The target was a cytidine deaminase from Ditrysia, possibly a single domain of the protein: MDNFKIVDFNSLSEHVQNLIKTAAEVRKRSYCPYSNFAVGCAIFTEEEGKVYTGCNIENSTLSPTLCAERTAIGKAVSEGHLKFKTVAVVAHQQDFTAPCGVCRQTLSEFRGSDGDIEVFLSRPTFDDVLCTTLSNLLPLSYISYKKDNIL

The starting design was a minibinder of 63 residues: GDDPDSDEYRRAAVSALQAEMIRRGILPYSVLKALQRAQNGELSDDEFDEVVRQALRLIRASQ

This is the structural model for those sequences.
């Protein structure tokens, strides 16, 4: 239906396959000694078609941990890119791994000109890929994409 | 079944489950694959009932 599709990795365009592979490569550099859960992210920008990557960077104390998505966002924005077309996230578990709520909200600030971001969730085995959009991942808030339905 | 009204009801139920699961970040591979097959009309009645029960159980457990 319209919420997501699960497709075979090899059925995706070469561009998307390469973005997922790029996320899988940066995942290998994850600093995650506390969780042992490595995540990689790759962002394809709207302008110039640049790719920015990030992996999770954990901390031994509470809260300073930086997720893969926000690491990649930080690099893209620091290089002057404020509009993203496509994001790939790679993590190794049986279930698909979606960005957390903080990462979804952070991504929503940098939606492309069409008002959305394509999102691909994969495992490093490159079997099935969950294809969705940021709009499907981030429930409508009256601030995020519509002002309708406010009482 | 092959009843058009039953199929429409089933597709709507699957769509609602999919939306709730992705919104909550509940993305179990086998259940999502089965829901996709359900949306495509590829499940028997027993398979459909089972995947709906699994999806509902996961949603309830996340609360």
């Amino acid at each position: 239906m319209d919420n997501f599709k699960i497709v075979d990795f090899n059925s995706l365009s070469e561009h998307v396959q390469n973005l997922i592979k790029t996320a899988a490569e940066v995942r290998k550099r994850s600093y995650c000694p506390y969780s042992n859960f490595a995540v990689g992210c790759a962002i394809f920008t709207e302008e110039e078609g640049k790719v920015y990557t990030g992996c999770n960077i954990e901390n031994s104390t509470l809260s300073p941990t930086l997720c893969a998505e926000r690491t990649a966002i930080g690099k893209a924005v620091s290089e002057g890119h404020l509009k993203f077309k496509t994001v790939a996230v790679v993590a190794h578990q049986q279930d698909f791994t979606a960005p957390c709520g903080v990462c979804r909200q952070t991504l929503s600030e940098f939606r492309g000109s069409d008002g959305d971001i394509e999102v691909f969730l994969s495992r490093p085995t490159f079997d099935d890929v969950l294809c969705t959009t940021l709009s499907n991942l981030l429930p409508l808030s009256y601030i995020s994409y519509k002002k309708d339905n406010i009482l | 079944g092959d009843d058009p009204d039953s199929d429409e009801y089933r597709r709507a139920a699957v769509s609602a489950l999919q939306a709730e699961m992705i919104r909550r970040g509940i993305l179990p591979y086998s259940v999502l694959k089965a829901l996709q097959r359900a949306q495509n009309g590829e499940l028997s009645d027993d398979e459909f009932d089972e995947v709906v029960r699994q999806a509902l159980r996961l949603i309830r457990a996340s609360q």

The site on the target comprised an N-terminal stretch from D2 to I6, a loop bearing Q94, D95, F96, A98 and P99, the strand residues L121, D128, L130 and T132 with the nearby loop residue R123, and the helical residues R104, N136 and L137. The binder met it with two helices and the loop between them. None of these binders was made or assayed, so every structure and outcome here is a computed prediction. Each variant was built on the best design so far, the current lead, and compared with it.

The first variant carried Q18→R in the binder's first helix, where the glutamine had packed against the target's N3 and F4. With this edit, the predictions suggested, the binder might well hold the target less avidly. No reliable bound arrangement emerged. The longer, charged arginine may have fitted poorly against the target's N-terminal stretch, and the starting design remained the lead.

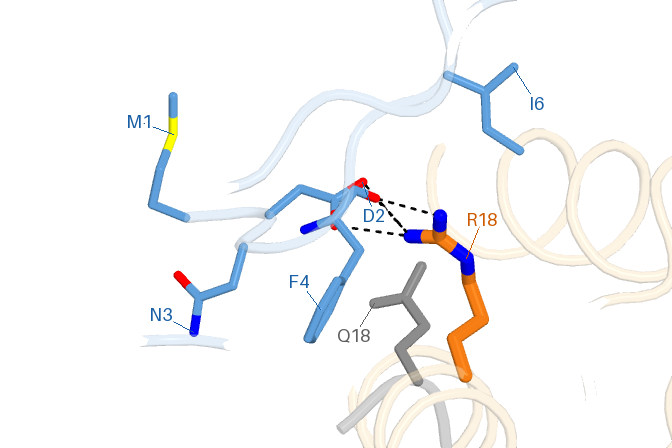
Q18→R beside the target's M1, D2, N3, F4 and I6, with the old side chain gray, the new one orange and target residues blue. In every panel, a dashed line is a polar contact in that particular model; the description keeps to bonds found in a majority of the models.

L32→I altered a leucine in the second helix that lay against the target's F4 and F96. With this edit applied, predicted binding was reduced, and the binder could not be placed with confidence. Isoleucine is as hydrophobic as leucine but branches closer to the backbone, so shape was the likely difficulty. The edit was dropped.

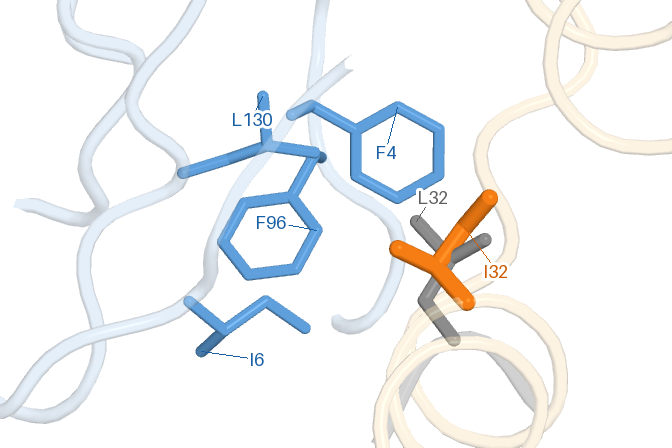
L32→I with the target's F4, I6, F96 and L130.

A19→R and R23→Q were made together in the first helix. A19 had only grazed the target's N3, while R23 had made a backbone hydrogen bond to the target's R104 and packed against its P139. When both edits were applied, computed binding stayed about flat. R19 was as marginal as the alanine, and Q23 kept the arginine's contacts, which suggested that these did not require a positive charge. Neither edit was carried forward.

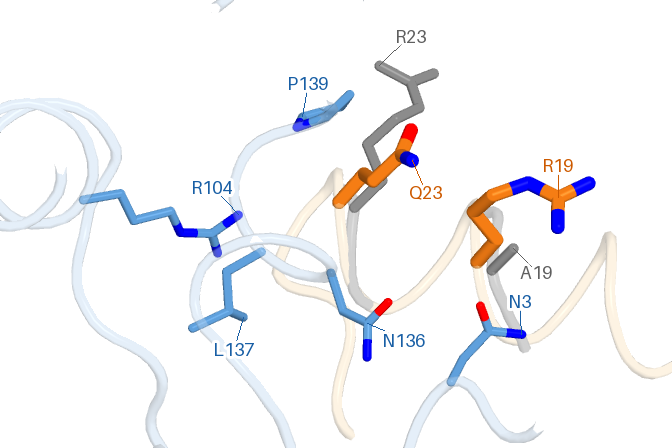
A19→R and R23→Q with the target's N3, R104, N136, L137 and P139.

K33→E replaced a second-helix lysine that had packed against the target's I6 and formed a salt bridge with its D128. Binding was predicted to be far poorer, and the model found no convincing complex. The reversal of charge probably turned attraction to the target's aspartate into repulsion. The lead kept its lysine.

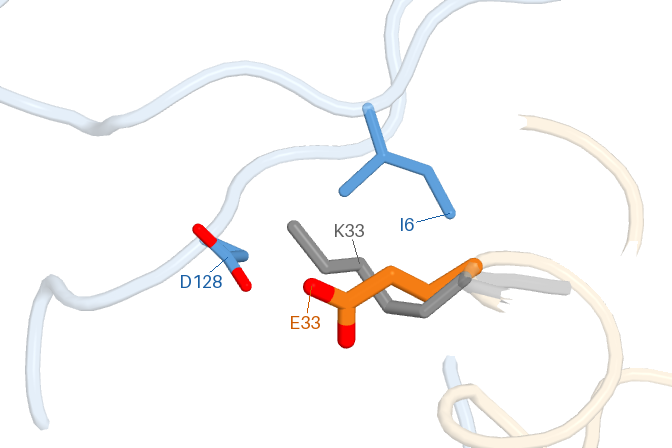
K33→E laid onto the lead's pose, with the target's I6 and D128.

The next variant combined R23→K, at the first-helix position touching the target's R104 and P139, with L27→N in the binder's loop. L27 had shared a backbone-to-backbone hydrogen bond with the target's F96 and packed against that residue and A98. For this pair, modelled binding got much worse, with no dependable placement. A polar amide on a hydrophobic patch was a plausible cause, but the two edits could not be separated, and both were discarded.

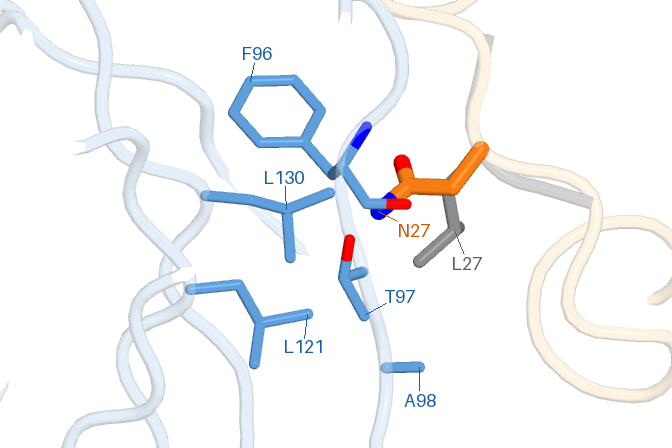
L27→N laid onto the lead's pose, with the target's F96, T97, A98, L121 and L130.

L32→Y put an aromatic ring where the binder's leucine had met the target's F4 and F96. Under this variant, interaction with the target was predicted to be disfavored, and the binding mode became uncertain. The rigid, bulky ring perhaps found too little room beside the two phenylalanines. The lead was unchanged.

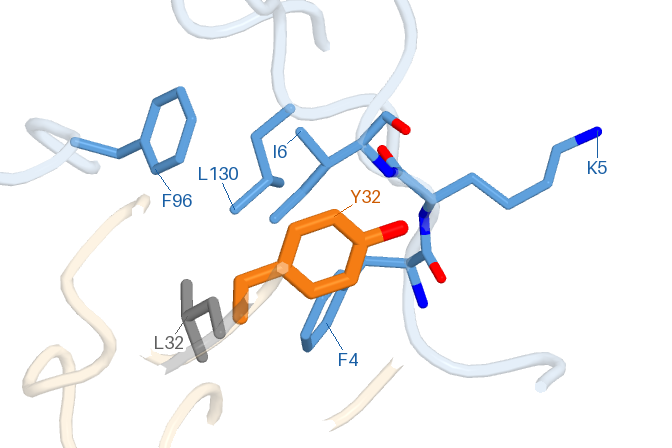
L32→Y laid onto the lead's pose, with the target's F4, K5, I6, F96 and L130.

Q36→N shortened a second-helix glutamine that had packed against the target's I6 and hydrogen-bonded to its backbone. With this edit, the modelled binder held the target less avidly and had no well-defined position on it. Asparagine offers the same amide on a chain shorter by one methylene, and presumably could not reach the target's main chain as well. Q36 was retained.

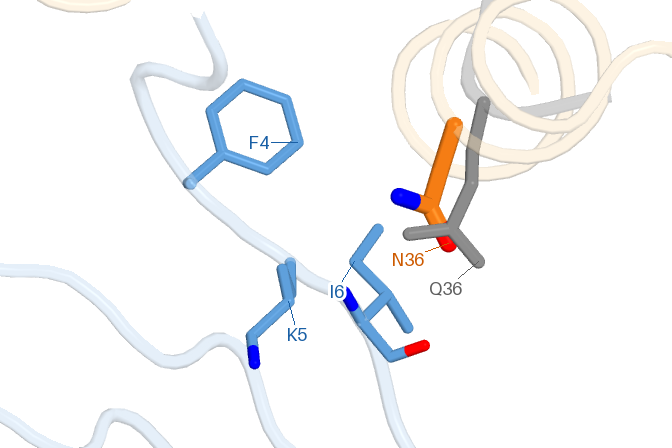
Q36→N with the target's F4, K5 and I6.

L27→A trimmed the loop leucine that rested on the target's F96 and A98. With this edit applied alone, predicted binding was sharply reduced, and no trustworthy complex was obtained. Alanine can still make a backbone hydrogen bond, so the loss pointed to the leucine side chain, whose packing may have held the loop in place. The edit was set aside.

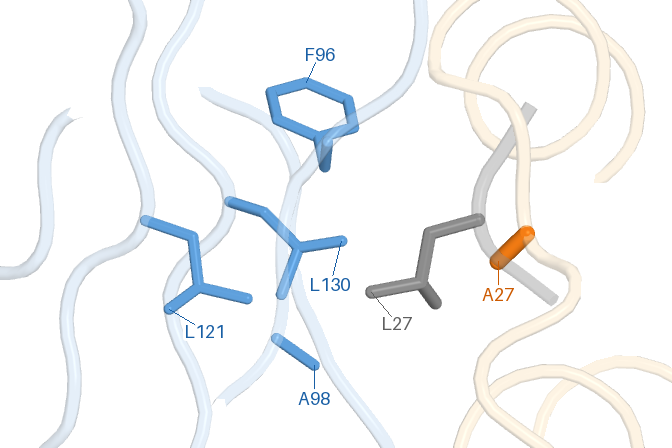
L27→A laid onto the lead's pose, with the target's F96, A98, L121 and L130.

L27→T was paired with Q36→E, altering both the loop contact with the target's F96 and A98 and the second-helix contact with its I6. When these edits were applied, computed binding went down steeply, and the binder's placement was unresolved. Threonine is smaller and more polar than leucine, while glutamate, unlike glutamine, cannot donate a hydrogen bond to a backbone carbonyl. Either change could have contributed, and neither was kept.

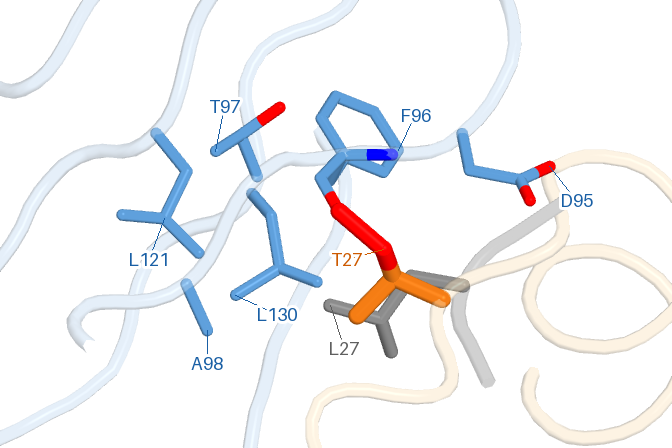
L27→T with the target's D95, F96, T97, A98, L121 and L130.

L32→M gave an unbranched side chain to the second-helix position facing the target's F4 and F96. Binding was predicted to be better. M32 packed against the same phenylalanines; elsewhere, the binder's Y29 gained contact with the target's Q94, and the binder's I22 lost contact with the target's T132. Flexible methionine probably adapted to a space that suited leucine less well and isoleucine and tyrosine poorly. This variant became the current lead.

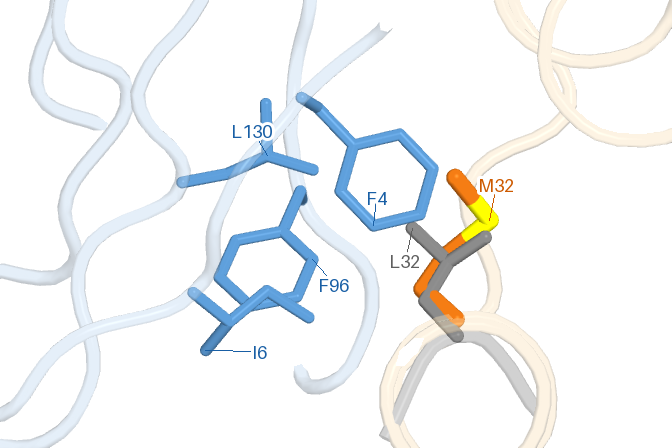
L32→M with the target's F4, I6, F96 and L130.

G25→S in the loop was combined with Q39→E in the second helix. G25 had only brushed the target's R104, and Q39 its D2. For this pair, modelled binding got better. S25 formed a hydrogen bond to the target's R104, whereas E39 placed a negative charge near the similarly charged D2. The new hydrogen bond seemed the more natural explanation, though neither edit was examined alone. Both joined M32 in the current lead.

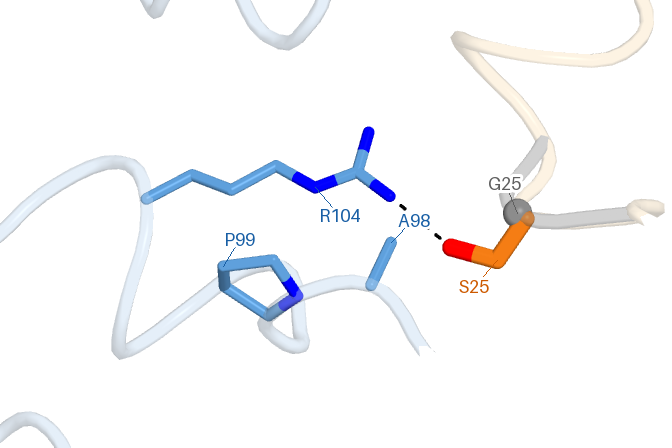
G25→S with the target's A98, P99 and R104.

N40→E changed a second-helix residue that had made no consistent contact with the target. Under this variant, the predicted interaction was essentially unaffected. E40 came only into glancing contact with the target's K5, apparently too loosely for the opposite charges to matter. The edit was not adopted.

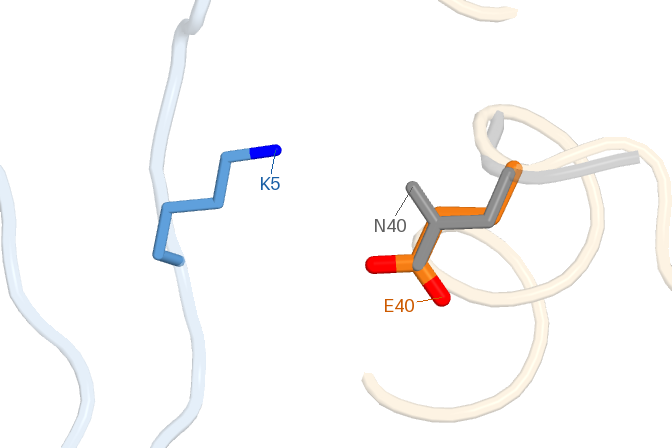
N40→E with the target's K5.

K33→R preserved the positive charge of the second-helix lysine that lay against the target's I6 and paired with its D128. With this edit, the binder was expected to hold the target less avidly. R33 still packed against I6, but the salt bridge was gone. Together with the glutamate variant, this implied that the position needed both a positive charge and the geometry to present it to the aspartate. K33 stayed in the lead.

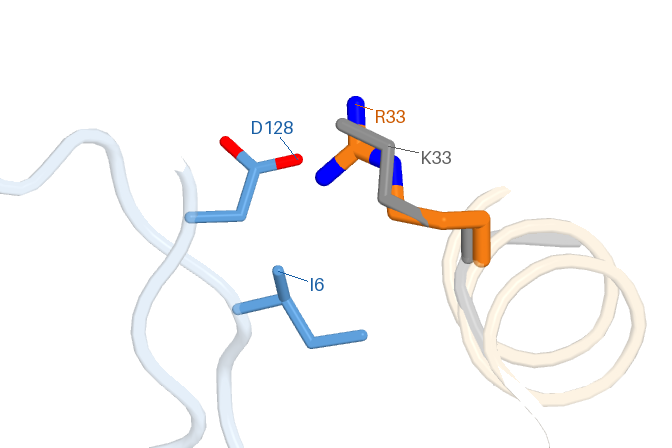
K33→R with the target's I6 and D128.

L27→Y enlarged the loop residue that packed against the target's F96 and A98. With this edit applied, predicted binding was greatly reduced, and the model settled on no credible complex. Since both a smaller and a larger side chain had fared badly, the patch appeared to require a close fit. The lead did not change.

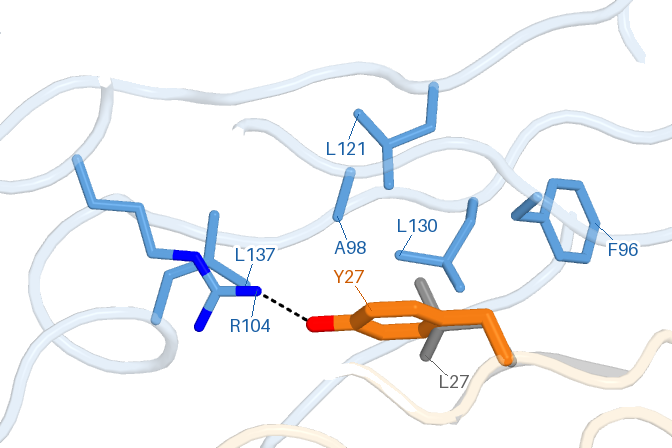
L27→Y with the target's F96, A98, R104, L121, L130 and L137.

L27→D introduced a negative charge in place of the same leucine, beside the target's F96 and A98. When this edit was applied, computed binding fell a long way, again without a clear bound position. Aspartate is costly to strip of water and probably could not replace leucine's hydrophobic packing. L27 was kept.

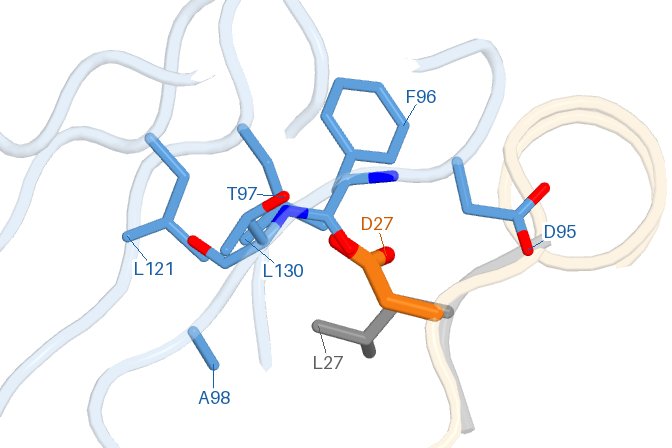
L27→D laid onto the lead's pose, with the target's D95, F96, T97, A98, L121 and L130.

I22→L moved the branch point of a first-helix side chain. In the current lead, I22 had packed against the target's F4 and L137 and made a backbone hydrogen bond to its R104. Binding was predicted to be better. L22 kept those contacts and also reached the target's N3, although the binder's R23 no longer packed against the target's P139. Leucine may have fitted this surface more closely, and it is also generally more comfortable in a helix. The edit was carried forward.

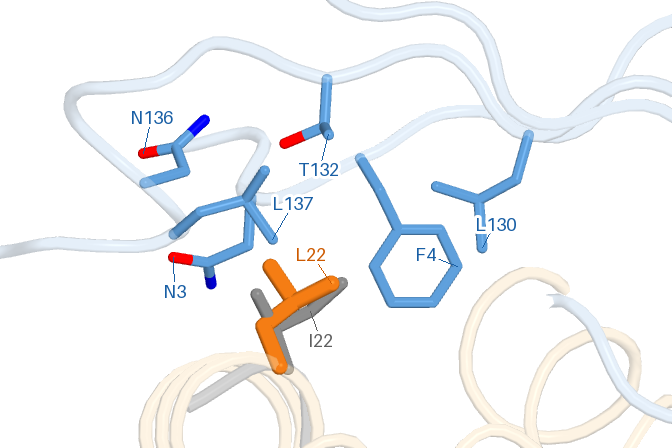
I22→L with the target's N3, F4, L130, T132, N136 and L137.

That variant was the best design overall. It carried I22→L, G25→S, L32→M and Q39→E, had a confidently modelled interface, and was predicted to bind far better than the starting design.

Its sequence was: GDDPDSDEYRRAAVSALQAEMLRRSILPYSVMKALQRAENGELSDDEFDEVVRQALRLIRASQ

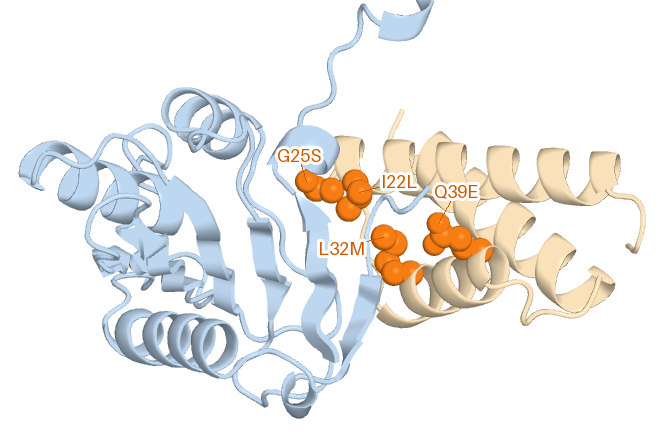
The whole final complex, with the target pale blue, the binder pale orange and the side chains that differ from the start shown as orange spheres.

For this target, the predictions favored closely fitted aliphatic side chains around its F4 and F96. The binder's position 27 called for leucine, with its backbone bonded to the target's F96; every variant with a smaller, polar, charged or aromatic residue there fared far worse. Position 32 preferred methionine to leucine, with isoleucine and tyrosine to be avoided, and position 22 preferred leucine to isoleucine.

Around that core, the predictions favored polar side chains of the proper reach: lysine at 33 for the target's D128, rather than arginine or especially glutamate; glutamine at 36 for the backbone of the target's I6, rather than asparagine; and glutamine at 18 for the target's N3 and F4, rather than arginine. Serine at 25, bonded to the target's R104, was favored in company with E39, whose own value remained unknown. The binder's S15 and Y29 made hydrogen bonds to the target's N3 and D128, respectively, but were never varied. Arginine at 19 together with glutamine at 23, and glutamate at 40, were tolerated without predicted gain.